Designing a nanobody against a Shewanella peptidase domain

We start with a nanobody modelled with all three CDR loops and part of its framework resting on the target, a peptidase S24/S26A/S26B/S26C domain-containing protein from Shewanella.

Target sequence: MFGINLYRVAGASMQPRIPAGSFVLCMSAFHRTRLKVGEIYLFDHPRLGELIKTLVKIDSAGNLWFKGENNTSISSQGMGPIRSGRVIGKVTLIISA

Starting nanobody: QVQLVESGGGSVQAGGSLRLSCAASGSISSFDMLGWYRQAPGKQRELVAAILVRGITLYADFVKGRFTISRDNAKNTVYLQMNSLKPEDTAVYYCKAQRALGGEPPRTYDYWGQGTQVTVSS

Predicted starting complex, target first:
Amino acid sequence: MFGINLYRVAGASMQPRIPAGSFVLCMSAFHRTRLKVGEIYLFDHPRLGELIKTLVKIDSAGNLWFKGENNTSISSQGMGPIRSGRVIGKVTLIISA
Amino acid sequence: QVQLVESGGGSVQAGGSLRLSCAASGSISSFDMLGWYRQAPGKQRELVAAILVRGITLYADFVKGRFTISRDNAKNTVYLQMNSLKPEDTAVYYCKAQRALGGEPPRTYDYWGQGTQVTVSS
């Protein structure tokens, strides 16, 4: 990914924050040491592939924990801890459907 | 399969202007992002400018108002007007078109041109 990519979010797991059918702009030029709870990231889950979810916790070991915005999403527990090196980009713009 | 062909590159003195064109083999109205990137020797390819859905435009900070991206859907062509060129703008310029597909995982189809050389002499 060269700096930016535009993705279409088809699923409902990020509603209402990202309505299904919305576009999100994803920027790879971010500082991995500046990951912020409450922000939305694209990451490569070791089992599930690429996901767009909300960062909800950075634990004392530096692991990242994500969730969707509603009960239709896989839970944070189900996703498990994510290493920061798996973060692909930061969602910086939501273009709502 | 969409092909993108850049043209309009060349050599120019510092302070000069060039207009790059990117002709697509198919309709550009179907893409969700159209953009220009550049790559100088020994550097990574970097965004210069993009047009997104709803006509949203983005410019890299180094552009500083000197470049303008535009499109002509009837001609299936994307343009980059480059004014006040500096030697540091010397690079190969690439056109990119992207279709954003929904799904889990989210996917894109990316199409790249082969590039056009821009050389700015002091």

Numbering runs sequentially along each chain, with no antibody scheme. The nanobody's framework residues Y37, R45 and W112 gather around target F2, and L47 meets target I4. CDR1 lies against target I4, L6 and F23, while CDR2 centers on target I95. CDR3 hydrogen-bonds to target N5 and L6 and covers target Y7, F23, E50 and I52. All structures and effects here come from a prediction model, so real binding may differ. We compare each variant with the parent sequence, meaning the best design so far.

1. We begin with M33Y in CDR1 and T108Y in CDR3, and predicted affinity decreases sharply. In the parent sequence, M33 lies against target I4 and L6, and T108 against target Y7. The variant cannot be placed reliably on the target. An aromatic ring may be too bulky at either site, but we cannot say which.

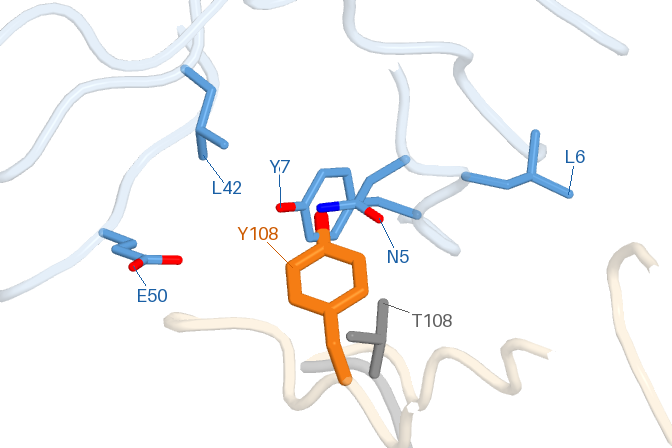
T108Y, laid onto the parent's pose near target Y7, L42 and E50, with the old side chain gray, the new one orange and target residues blue. Here and below, any dashes link polar atoms that lie close in one sampled model; only those that persist from model to model count as bonds in the text.

2. Next comes P106V in CDR3, and predicted binding is improved. Valine keeps proline's contacts with target Y7 and I52, and adds both packing and a backbone-to-backbone hydrogen bond with target E50. Proline has no amide hydrogen to donate, so replacing it plausibly lets the loop pair with this target strand. Nearby, nanobody E104 gains a salt bridge to target K53 and a hydrogen bond to target S13, and nanobody P105 reaches target G49. We carry P106V forward.

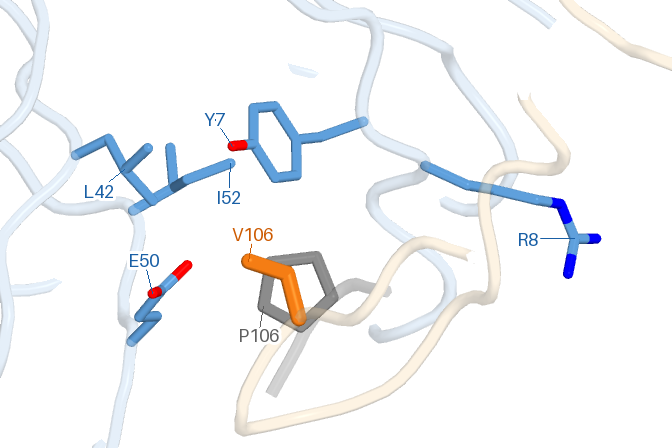
P106V beside target Y7, E50 and I52.

3. The CDR3 pair G102N and Y109I is computed to be favorable. Glycine only grazes target R8 and A10, whereas asparagine settles against R8. Position 109 has no lasting target contact in either form, and nanobody E104 loses its hydrogen bond to target S13. The R8 contact is a tempting explanation, but the two effects are not separated. Both substitutions join the parent sequence.

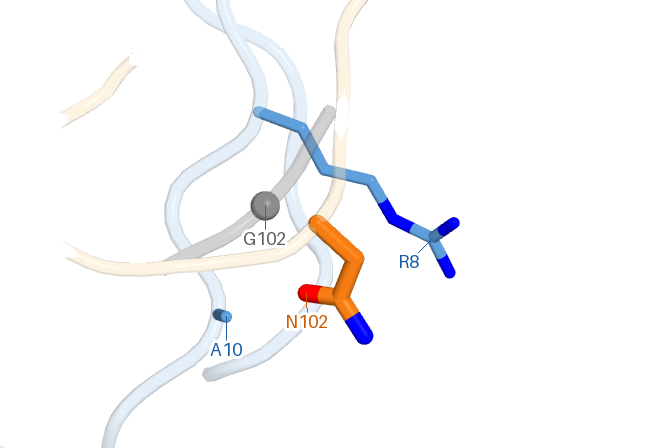
G102N beside target R8 and A10.

4. With N102V and P105R, both in CDR3, the variant scores far below the parent sequence. Before the change, N102 rests on target R8, and P105 on target G49 and E50. Afterward, there is no dependable arrangement to inspect. Losing proline's rigidity could disturb the loop, though a branched valine at 102 could also be responsible.

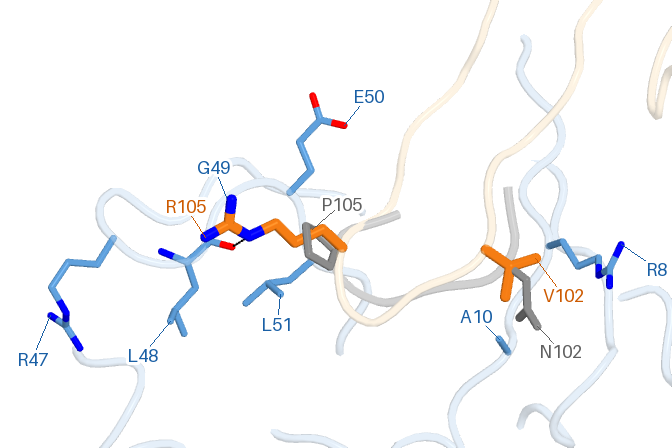
P105R and N102V with target R8, A10, G49 and E50.

5. Combining P105K with T108S in CDR3 is expected to reduce affinity greatly. Lysine gives up proline's fit against target G49 and E50, only brushing L48 and E50. Serine, lacking threonine's methyl group, hardly reaches target Y7. New contacts appear elsewhere in CDR3, but nanobody M33, Y37 and E104 lose their packing on target I4, F2 and L51, respectively. The interface seems to shift, and either substitution could be the cause.

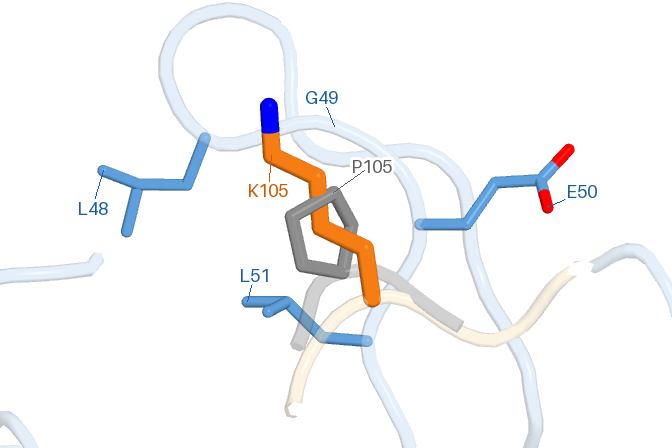
P105K near target L48, G49, E50 and L51.

6. A100P, alone in CDR3, is computed to be strongly unfavorable. Proline retains alanine's contacts with target Y7, R8 and F23 and adds L6, while nanobody N102 gains a hydrogen bond to target R8. The contacts therefore do not explain the loss. Perhaps proline strains the backbone here, and we keep alanine.

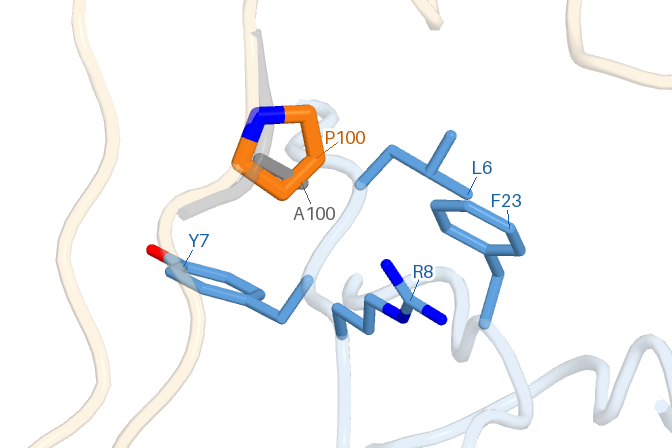
A100P among target L6, Y7, R8 and F23.

7. Now take I56F in CDR2 with N102W in CDR3: predicted binding is essentially unchanged. Phenylalanine sits on target I95, as isoleucine does. Tryptophan keeps the contact with target R8 and spreads onto A10 and G21. There appears to be room for both rings, but together they bring no clear benefit, and neither is retained.

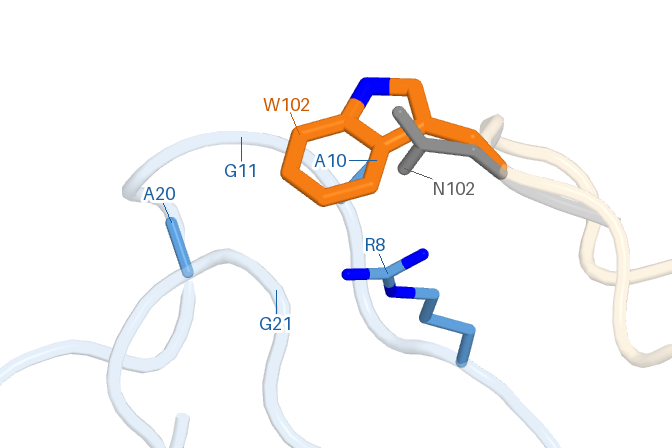
N102W near target R8, A10 and G21.

8. With Q98L and G103Q in CDR3, predicted affinity increases. Leucine gives up glutamine's hydrogen bond to the backbone of target L6 and only skims N5 and L6. Position 103 stays at the fringe of target R8 and A10. Nanobody M33 also loses contact with target I4, and nanobody V53 with target L6. These contacts do not account for the gain. Both substitutions enter the parent sequence.

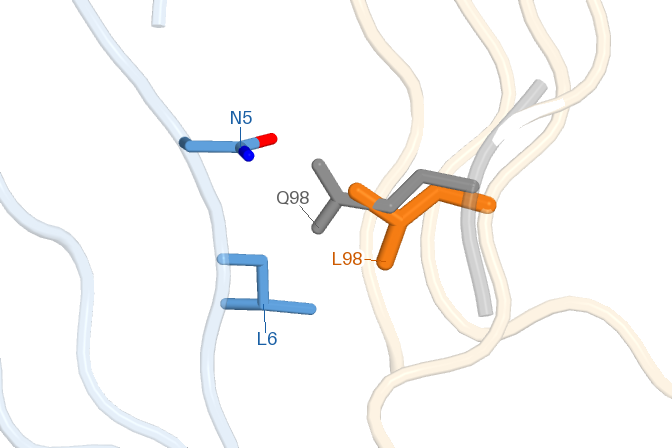
Q98L beside target N5 and L6.

9. E104D shortens one CDR3 side chain, and predicted binding is greatly reduced. Glutamate lies along target L51 and forms a salt bridge with target K53. With aspartate, the nanobody's placement becomes uncertain. Since the charge is the same, reach is the likely issue: glutamate's extra methylene may be needed to cover the leucine and still meet the lysine.

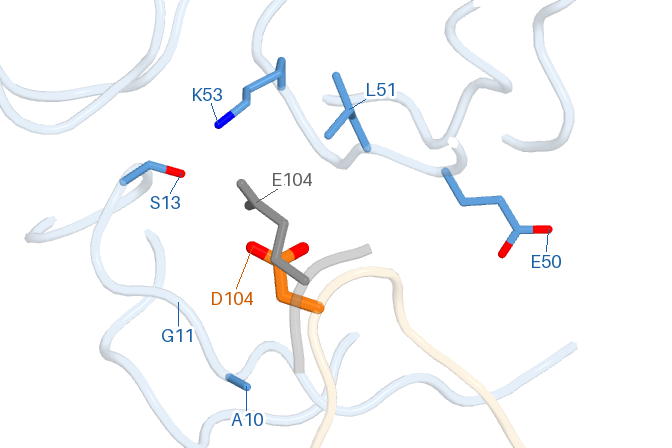
E104D near target S13, L51 and K53.

10. K96D reverses a charge at the base of CDR3 and scores about level with the parent sequence. Lysine's hydrogen bond to target N5 disappears, and aspartate finds no steady partner on the target, while nanobody M33 regains target I4. That hydrogen bond seems dispensable, or its loss is offset. We stay with lysine.

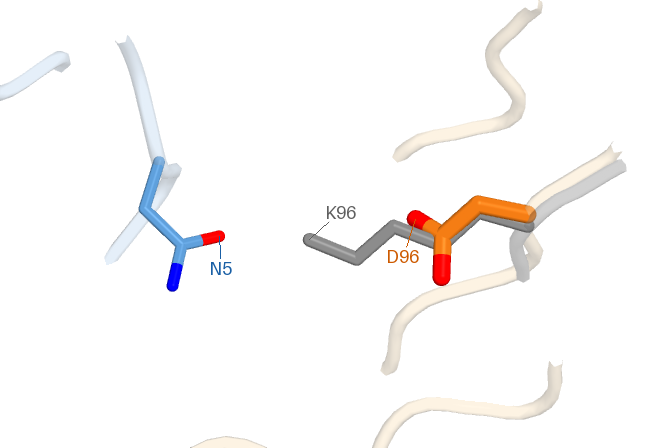
K96D beside target N5.

11. L98Q restores the original CDR3 glutamine, leaving predicted affinity about the same. Where leucine makes only glancing contact, glutamine hydrogen-bonds to target N5 and the backbone of L6. Those bonds may merely repay the cost of taking polar groups out of water. Because this variant still carries Q103, it points to G103Q as the likelier source of the gain in variant 8. The parent sequence keeps L98.

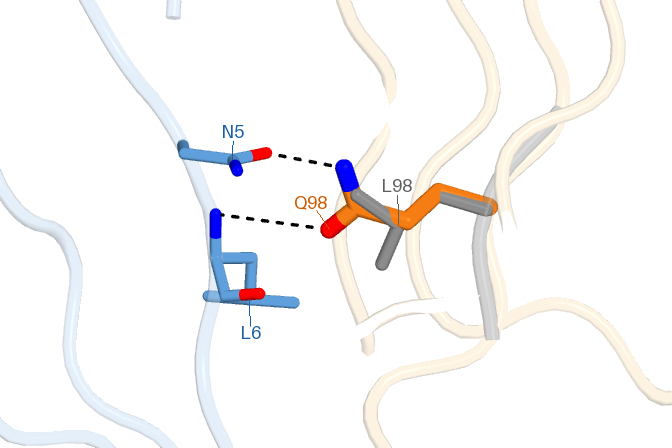
L98Q beside target N5 and L6.

12. Pairing N102L with E104D in CDR3 is computed to be highly unfavorable. In the parent sequence, N102 touches target R8 and A10, and E104 engages target L51 and K53. The variant yields no trustworthy complex. E104D causes a large loss by itself, so we learn only that leucine at 102 does not rescue it.

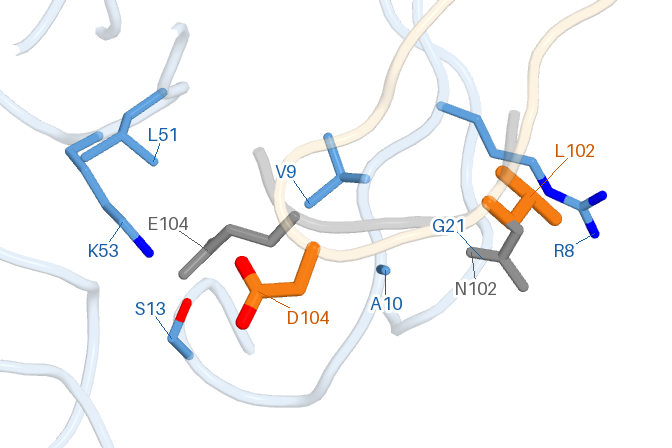
E104D and N102L, laid onto the parent's pose near target R8, A10, L51 and K53.

13. When N102E accompanies E104D, predicted affinity decreases steeply. A glutamate at 102 could in principle pair with target R8, where asparagine rests, but the model finds no reliable placement in which to see that. The shortened side chain at 104 is again a sufficient explanation, and the parent sequence stands.

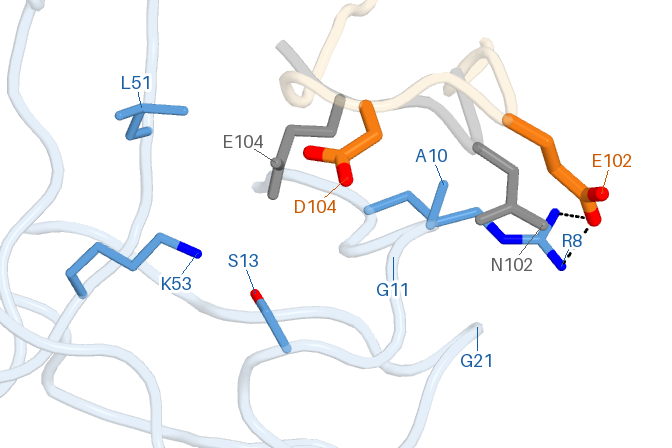
E104D and N102E with target R8, A10, L51 and K53.

14. The CDR3 variant with L101R and D110T scores far below the parent sequence. L101 has only a marginal contact with target R8, as D110 does with target N5, and neither replacement holds a target contact. Nanobody Y37 and K96 gain hydrogen bonds to the backbone of target I4, and nanobody L98 settles on target L6. The contacts offer no clear reason for so large a loss. One or both original residues may help shape the loop.

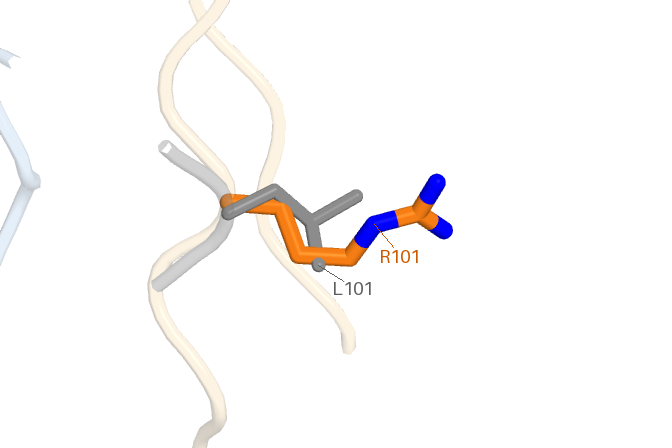
L101R, with no target residue near enough to be drawn.

15. Together, L52N in CDR2 and T108S in CDR3 are expected to reduce affinity severely. L52 sits at the edge of a hydrophobic patch formed by target L6, L25 and I95, and T108 leans on target Y7. The variant has no well-defined position. A polar amide may suit that patch poorly, but T108S also appears in variant 5, so either substitution could carry the cost.

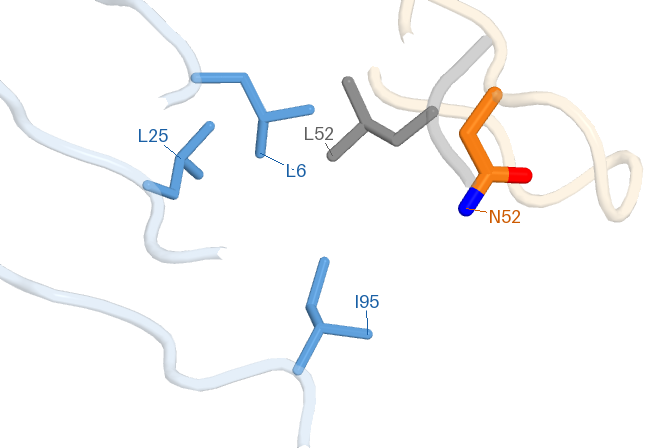
L52N, laid onto the parent's pose near target L6, L25 and I95.

16. For K96L with L101Q in CDR3, predicted binding is much reduced. In the parent sequence, K96 hydrogen-bonds to target N5 and L101 lightly touches target R8, while the variant's contacts are too uncertain to read. The tolerance of K96D and the loss in variant 14 cast suspicion on replacing L101, although leucine at 96 may bring a penalty of its own.

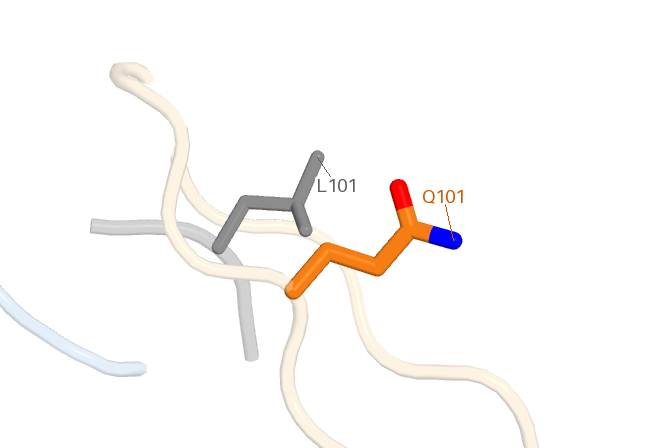
L101Q, with no target residue close enough to show.

The best design overall is variant 8, which carries Q98L, G102N, G103Q, P106V and Y109I. It scores far above the starting nanobody, and its interface is predicted with confidence.

Final nanobody: QVQLVESGGGSVQAGGSLRLSCAASGSISSFDMLGWYRQAPGKQRELVAAILVRGITLYADFVKGRFTISRDNAKNTVYLQMNSLKPEDTAVYYCKALRALNQEPVRTIDYWGQGTQVTVSS

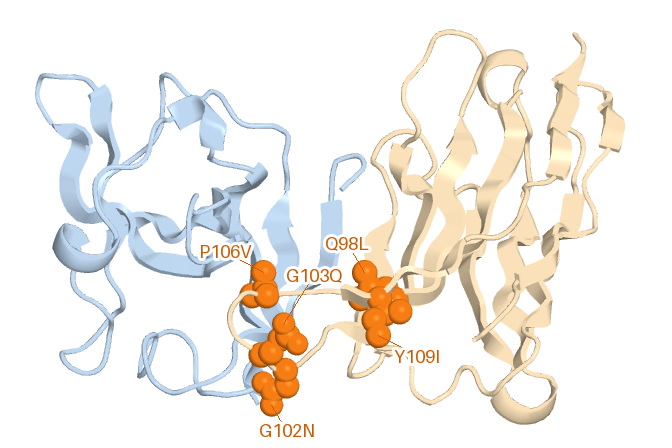
The final complex, with the target pale blue, the nanobody pale orange and side chains that differ from the start as orange spheres.

So what does this target want from a binder? The predictions favor a CDR3 fitted closely to the target strands around Y7 and R8 and from E50 to K53. The clearest preferences in the nanobody come from single substitutions. At 106, valine is favored over proline, probably because it combines hydrophobic packing with a backbone hydrogen bond to target E50. At 104, the choice is glutamate, apparently for its reach to target K53. At 100, a small alanine suits the surface formed by target Y7, R8 and F23. Asparagine at 102 and glutamine at 103, both replacing glycine, accompany gains, though that evidence is less direct.

Around this loop, the modelled interface is largely hydrophobic. Nanobody Y37, R45 and W112 enclose target F2, while nanobody V53, R54 and I56 cover target I95. Nanobody D32, M33, L47 and L58 meet target F23, L6, I4 and L25, respectively. Most of these positions are never varied, so their ideal side chains remain open.

The predictions argue against aspartate at nanobody position 104 and proline at 100. They also favor keeping its M33, L52, L101, P105 and T108, although each is replaced only alongside another substitution. They show little preference between lysine and aspartate at 96, or leucine and glutamine at 98. On this target, they appear to reward suitable loop geometry and side-chain reach more than added bulk or extra contacts alone.